# Editing a nanobody against adenylate kinase

The target is adenylate kinase: MNIVMLGSPGAGKGTYAKILSEKYSIPHISTGDLFRDIVKEDTELGRKVKEILDSGGLQSDDITLEILRKRLEKDDCKKGFILDGYPRNLSQAESLSTVSDIDLVLYFVASESVVLDRLGGRLTCPRCSAIFHMKNIPPKVEGKCDHCGADLYQRPDQMPEAIKKRLALYKEVTAPLIDYYKEKGKIKEISSDPPIKELKKIIGPCTEIIDSKLKEETN

The starting nanobody, numbered sequentially along its chain, is: QVQLQESGGGLVQAGGSLRLSCAASGGTISTYPMGWFRQAPGKEREFVAASFGRTGITYYADSVRGRFTISRDNAKNTVYLEMNSLKPEDTAVYYCAAASRNVGYRSLEKRAAFWGQGTQVTVSS

Structure prediction before any mutation:
Amino acid sequence: MNIVMLGSPGAGKGTYAKILSEKYSIPHISTGDLFRDIVKEDTELGRKVKEILDSGGLQSDDITLEILRKRLEKDDCKKGFILDGYPRNLSQAESLSTVSDIDLVLYFVASESVVLDRLGGRLTCPRCSAIFHMKNIPPKVEGKCDHCGADLYQRPDQMPEAIKKRLALYKEVTAPLIDYYKEKGKIKEISSDPPIKELKKIIGPCTEIIDSKLKEETN
Amino acid sequence: QVQLQESGGGLVQAGGSLRLSCAASGGTISTYPMGWFRQAPGKEREFVAASFGRTGITYYADSVRGRFTISRDNAKNTVYLEMNSLKPEDTAVYYCAAASRNVGYRSLEKRAAFWGQGTQVTVSS
């Protein structure tokens, strides 16, 4: 079962990927982890990626696809995988289709109000980098870090207007990718509005879809 | 229905070169995923190379990378495998395959809709 996970900023898909990876015994593959892992290898590709990272450059689509291809050929991907952070656009989706068939795309959608609450309520300690949330993980003393007592702050990129701009851009850039997978009949939309306390309301629909798909594959 | 016919096999000395052709009839293959596979006596059939007509992307088995080149001539409805620096271990029957739908190269052998009959390549030492 080859799964792609898509989701807007603040949708929380990384948490869901971890749980589904453990339940189905298939690897969760993220582009960030993939680059970090490949640079640890003493290989030509690992050295090439390290050189680009050390120079502050961006990895090309060709390098990204080659690294992904090598990762997907490993034995732990024989029963499938969960892919996160790739593809991010139509060109990458078409390239991915030349490596592996995708059985399912889980598209996690959170309403604007939920994203604003999740990202806009975040508080960061400038001294120790601890993360709090005004509502979900509040500091013991209002406005103060629990660990070092420094004044907490809210990042400018997490203000409501900045978040709204990121959401609008995400929708604009991602629309062709969503249409691509819709035309192939692969996409299933999942609401990620339920809070972390009610995680089963998100995971349950995912497992129902995956289990149904697995039954079809075994005939 | 598409039919595939390989040609260009033969006997060649180690270090030599051959070009295999896979000519298609009964339909156009210009947008099809196309692959070359080979089977030595007593061994499982193995992947050699793939070409994706829509994207121009190609893939090669590690054992042939840098020595073999897959290419297309859409005007002739033909796919080629140019084989250079041939080794005795390249001795096999070479098969051309096509998928009639979009499949990744990892699944191309299992999901190919059309196969040629094969052409023998023998590399002597």

All structures and outcomes here are computed, with each verdict coming from a predicted interface and none from an experiment.

## Along the target's E94–S97 stretch

Is the nanobody predicted to tolerate I57K with G104F without loss of affinity? Its I57, in CDR2, rests on the target's S95, and its G104, in CDR3, makes a backbone hydrogen bond with the target's S97.

No, predicted affinity falls sharply. No reliable pose emerges, so there are no new contacts to read. A phenyl ring may crowd the closely paired backbones, but the lysine could also be responsible.

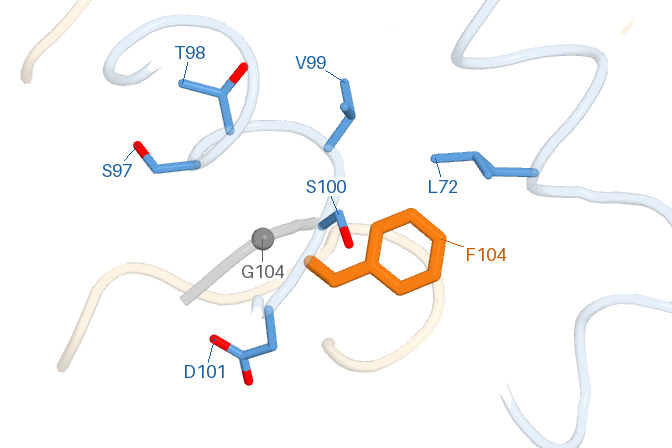
G104F beside target residues S97–D101, with the old side chain gray, the new one orange and the target blue. These views use one predicted model apiece and draw its polar contacts as dashes; only those that persist from model to model count as bonds in the text.

If the working design, still the starting sequence, acquired R54K and G104L, which way would predicted binding move? R54, in CDR2, only grazes the target's E94 and S97, while G104 has its backbone bond to S97.

Steeply downward, most likely. The complex cannot be placed with confidence. Lysine preserves the charge at 54, which makes leucine's bulk the likelier cause, though neither edit is tested alone.

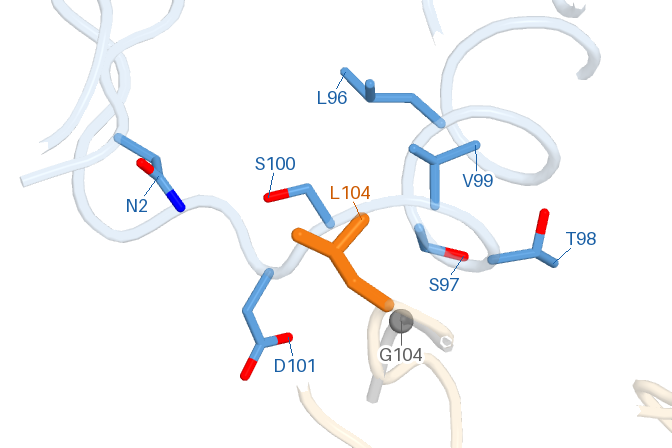
G104L, overlaid on the earlier design's pose, near target residues L96–D101.

A quick check on R54K with N102Y: predicted gain, loss or wash? R54 brushes the target's E94 and S97, and N102, in CDR3, hydrogen-bonds to S97.

A loss in predicted binding, again without a dependable pose. Tyrosine may be too large for this spot, but R54K could contribute.

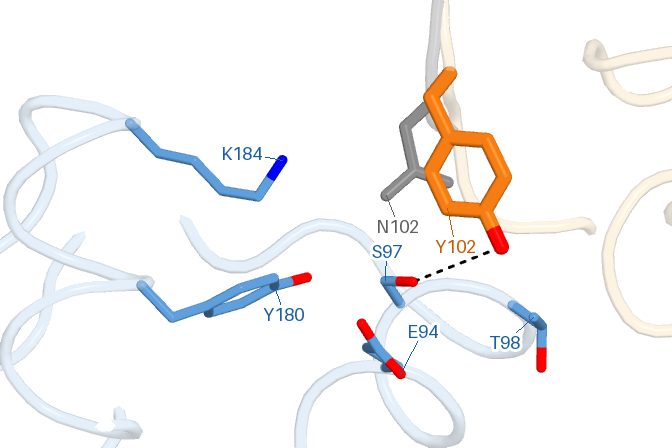
N102Y near target residues E94, S97, T98, Y180 and K184.

Is N102P alone expected to preserve affinity? It removes the amide side chain of the residue that hydrogen-bonds to the target's S97.

Yes, predicted affinity is about unchanged, and the edit is not kept. P102 makes no consistent contact with the target. Either the hydrogen bond is worth little, or proline compensates by stiffening the loop.

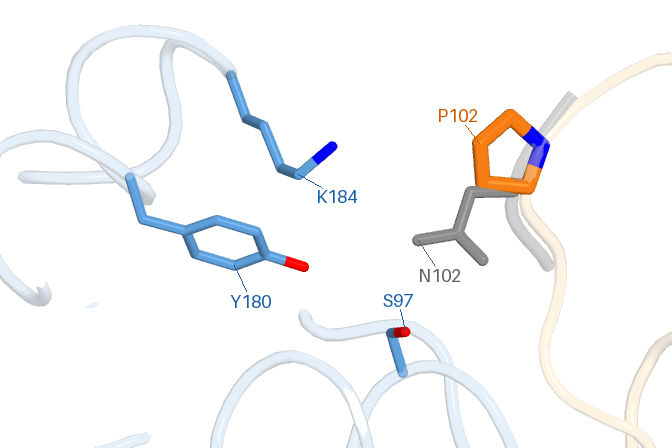
N102P near target residues S97, Y180 and K184.

## Around the target's T98

Suppose the working design takes Y59H and G104L: where would predicted binding go? Y59, in CDR2, lies against the target's R69, T98 and V99 and hydrogen-bonds to T98. G104 pairs with the backbone of S97.

Far down, most likely. The prediction settles on no convincing arrangement. Histidine has less reach and less nonpolar surface than tyrosine, but G104L has already appeared in one large drop, so the cost of Y59H is unclear.

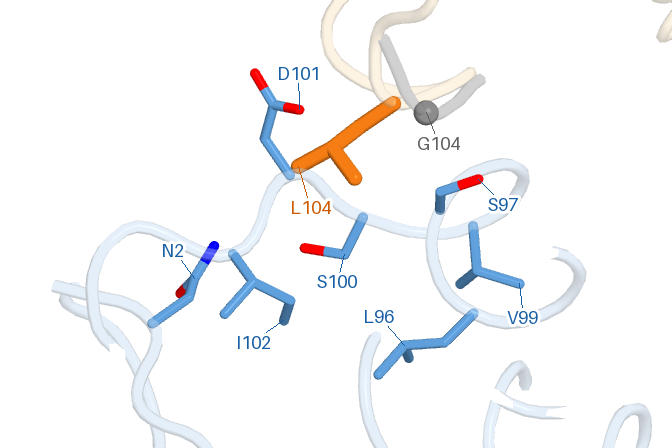
G104L, superimposed on the earlier design's pose, with target residues L96, S97 and V99–I102.

Do Y59L and N102S add up to a predicted gain, loss or wash? Y59 covers the target's R69, T98 and V99, and the two old residues hydrogen-bond to T98 and S97 respectively.

A large predicted loss, with the pose left uncertain. Since position 102 could give up its hydrogen bond in the proline trial, suspicion falls mainly on Y59L, which removes both the aromatic ring and its hydroxyl.

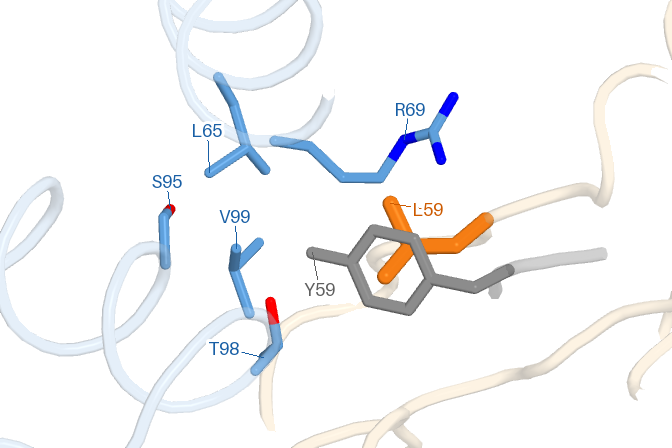
Y59L among target residues L65, R69, S95, T98 and V99.

Can the nanobody accept I57L without losing predicted affinity? I57 packs against the target's S95.

Yes, and predicted affinity even improves, so I57L joins the working design. Leucine keeps the S95 contact and also reaches T98, while the binder's S107 gains a hydrogen bond to the target's D101. Moving the side chain's branch one carbon outward probably gives a better fit against this helix.

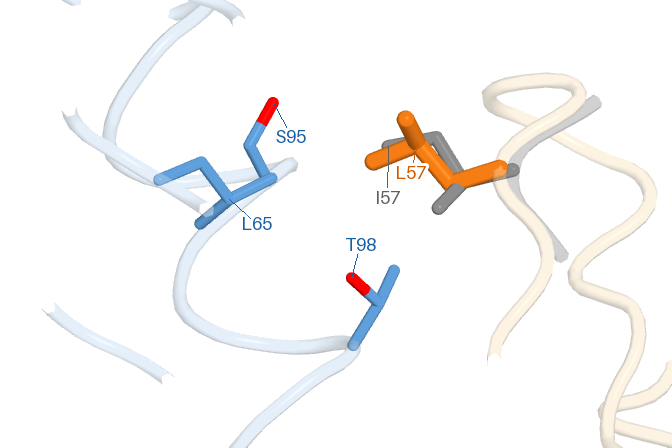
I57L beside target residues L65, S95 and T98.

## CDR3 beside the target's S97 and D101

With L57 in place, which way would N102P move predicted binding? N102 still hydrogen-bonds to the target's S97.

Probably nowhere, and N102 stays. The proline only skims the target's D101. A flat result in two backgrounds suggests that this hydrogen bond is dispensable, at least when proline takes over.

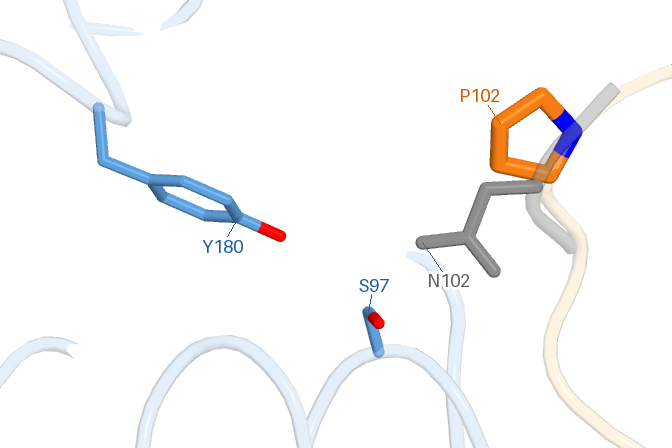
N102P near target residues S97 and Y180.

Is G104D a predicted gain, loss or wash? The backbone of G104 now hydrogen-bonds to both S97 and D101 of the target.

A heavy predicted loss, traceable this time to position 104 alone. No trustworthy pose remains. Aspartate would put a negative charge near the target's D101 and push a side chain into a tight space, and either could disturb the loop.

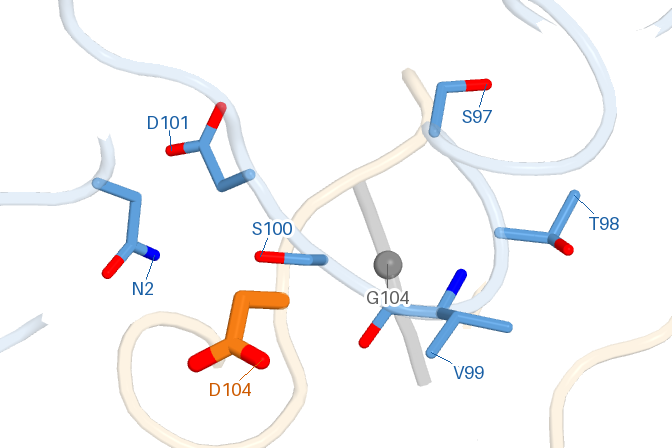
G104D next to target residues S97–D101.

Is the pair G104P and S107K expected to be tolerated? G104 has its backbone bonds to the target's S97 and D101, and S107, also in CDR3, hydrogen-bonds to D101.

Yes, predicted affinity rises, and both edits are carried forward. P104 nestles against the target's V99, S100 and D101, and K107 forms a salt bridge with D101. Proline's compact ring may fit where projecting side chains do not, and lysine complements the acid, though this trial cannot divide the credit.

Other contacts shift too. The binder's R54 now packs on the target's E94. Its R106 leaves the target's L72 and the backbone of V99, forming a salt bridge with E73 but coming close to the positively charged R69.

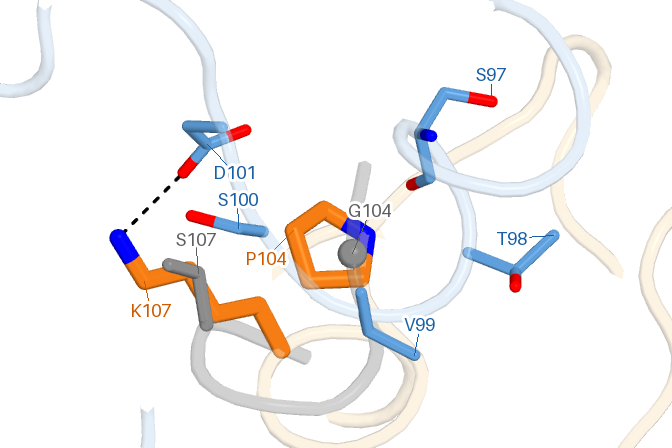
G104P and S107K along target residues S97–D101.

## The helix bearing the target's L65, R69 and E73

If the working design acquired Y59R, how would predicted binding respond? Y59 still contacts the target's R69, T98 and V99, with a hydrogen bond to T98.

It would most likely drop steeply. The variant yields no credible pose. Arginine gives up the ring and would bring a positive charge alongside the target's R69. This single edit strengthens the case that Y59 mattered in the earlier paired trials.

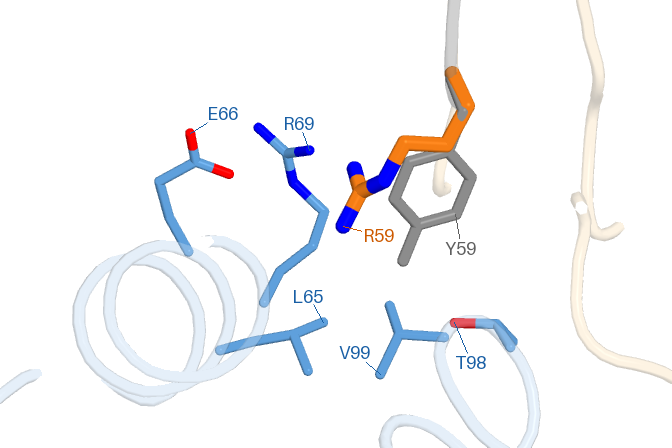
Y59R, laid over the earlier design's pose, near target residues L65, E66, R69, T98 and V99.

Do L57Q and R106L make a predicted gain, loss or wash? L57 now touches the target's L65, S95 and T98. R106, in CDR3, pairs with the target's E73 while sitting near its R69.

A predicted gain, and both enter the working design. Q57 no longer packs on T98, but keeps L65 and S95 and adds a hydrogen bond to S95. L106 packs on E73, giving up the salt bridge and also the like-charge encounter with R69. The new bond, the relief of repulsion or both could explain the improvement.

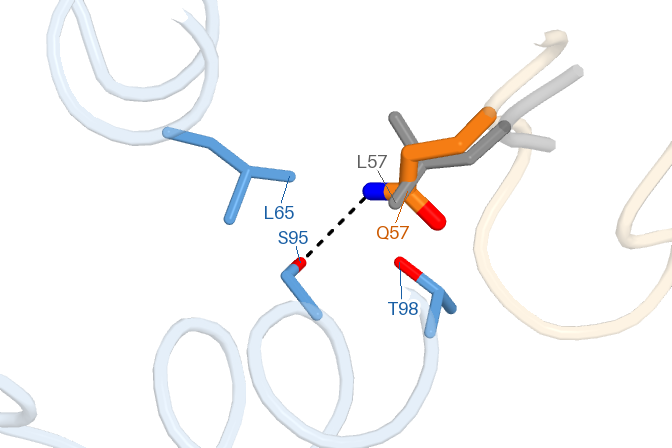
L57Q beside target residues L65, S95 and T98.

Would predicted affinity withstand R54A with Y105N? R54 now forms a salt bridge with the target's E94. Y105, in CDR3, hydrogen-bonds to the target's R69 and E73, packs on R69 and V99, and pairs with the backbone of T98.

No, much of the predicted affinity is lost, and the pose becomes unreliable. Alanine cannot form the salt bridge, and asparagine is probably too short to span the tyrosine's contacts. Their separate costs are unknown.

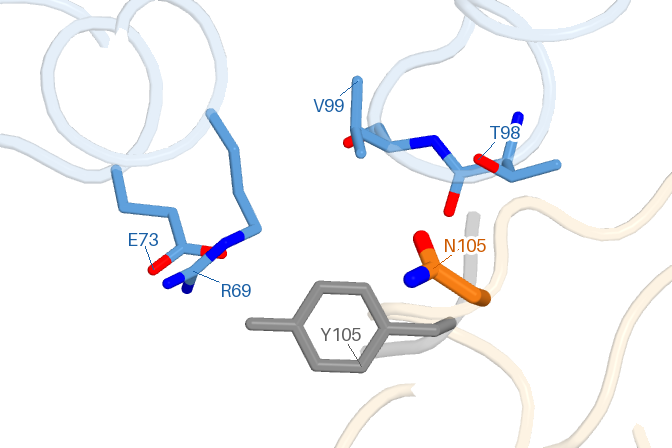
Y105N, placed on the earlier design's pose, with target residues R69, E73, T98 and V99.

Where would Y105I with L106P take predicted binding? Y105 links the target's R69, E73, T98 and V99, and L106 rests on E73.

Sharply downward, most likely. I105 retains only the backbone bond to T98, and P106 scarcely reaches V99. The binder's K107 adds packing on the target's D101, while its framework R65 approaches the target's like-charged K70. Losing the tyrosine's ring and hydroxyl is a plausible cause, though proline may also distort the loop.

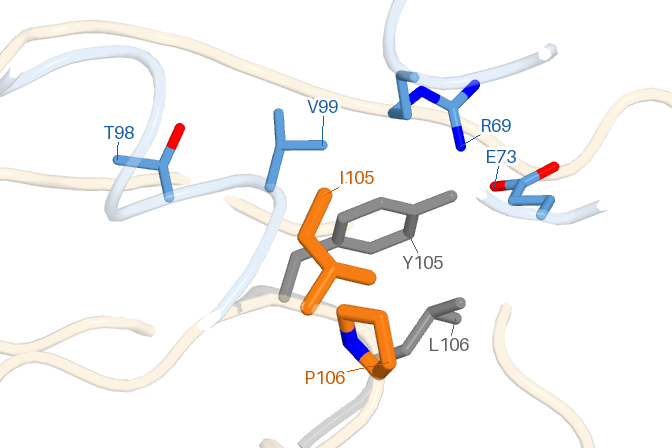
Y105I and L106P facing target residues R69, E73, T98 and V99.

## The target's V99–D101 segment

Is the reversal P104G a predicted gain, loss or wash? P104 packs against the target's V99, S100 and D101.

A predicted loss, so proline stays. Glycine recovers its backbone bonds to S97 and D101, and the binder's Y105 gains one to V99, but the ring's packing and the bond from N102 to S97 disappear. In CDR2, T55 and Q57 shift toward the target's T98, away from E94 and L65 respectively. Because K107 is unchanged, this trial shows that proline itself helps here, probably through packing and loop rigidity.

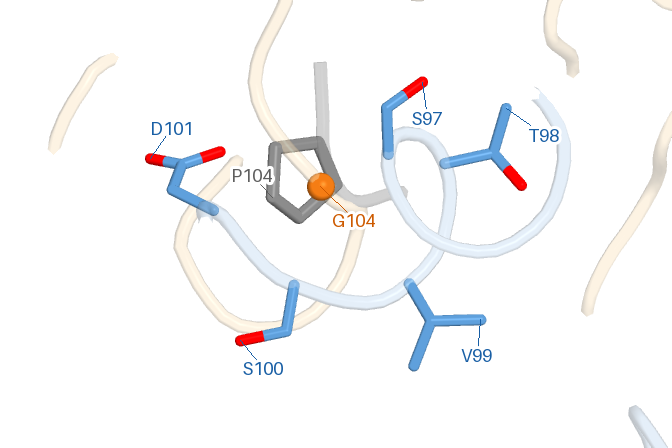
P104G against target residues S97–D101.

## What this target wants from a binder

The best design carries I57Q, G104P, R106L and S107K. It has a confidently modelled interface and is predicted to bind far better than the start.

Its sequence is: QVQLQESGGGLVQAGGSLRLSCAASGGTISTYPMGWFRQAPGKEREFVAASFGRTGQTYYADSVRGRFTISRDNAKNTVYLEMNSLKPEDTAVYYCAAASRNVPYLKLEKRAAFWGQGTQVTVSS

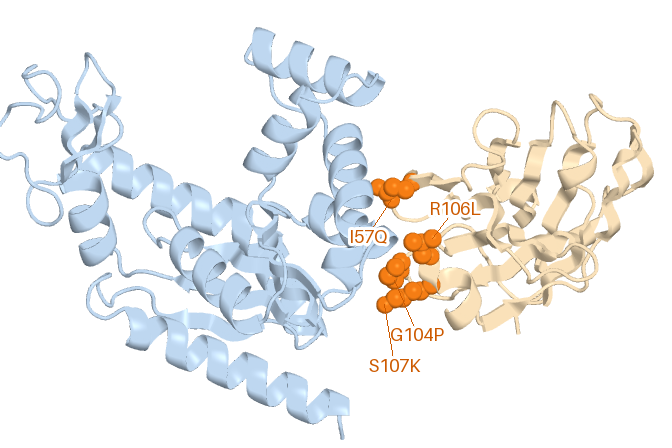
The whole final complex, with the target pale blue, the binder pale orange and the side chains that differ from the start as orange spheres.

The predictions favor tyrosines at binder positions 59 and 105, packed against the target's R69 and V99 and hydrogen-bonded to T98 or to R69 and E73. Every trial replacing either fared far worse, although only Y59R was tested alone.

At 104 they favor proline over glycine. At 57, leucine improves on isoleucine, and glutamine, with its bond to the target's S95, does well when paired with leucine at 106. The modelled interface also matches the target's acids with positive residues, R54 for E94 and both K107 and R111 for D101, though none of these is tested in isolation. Position 102 accepts asparagine or proline about equally.

The predictions argue against aspartate at 104 and, less directly, against phenylalanine or leucine there. They also suggest keeping positive charge away from the target's R69, especially at binder position 59.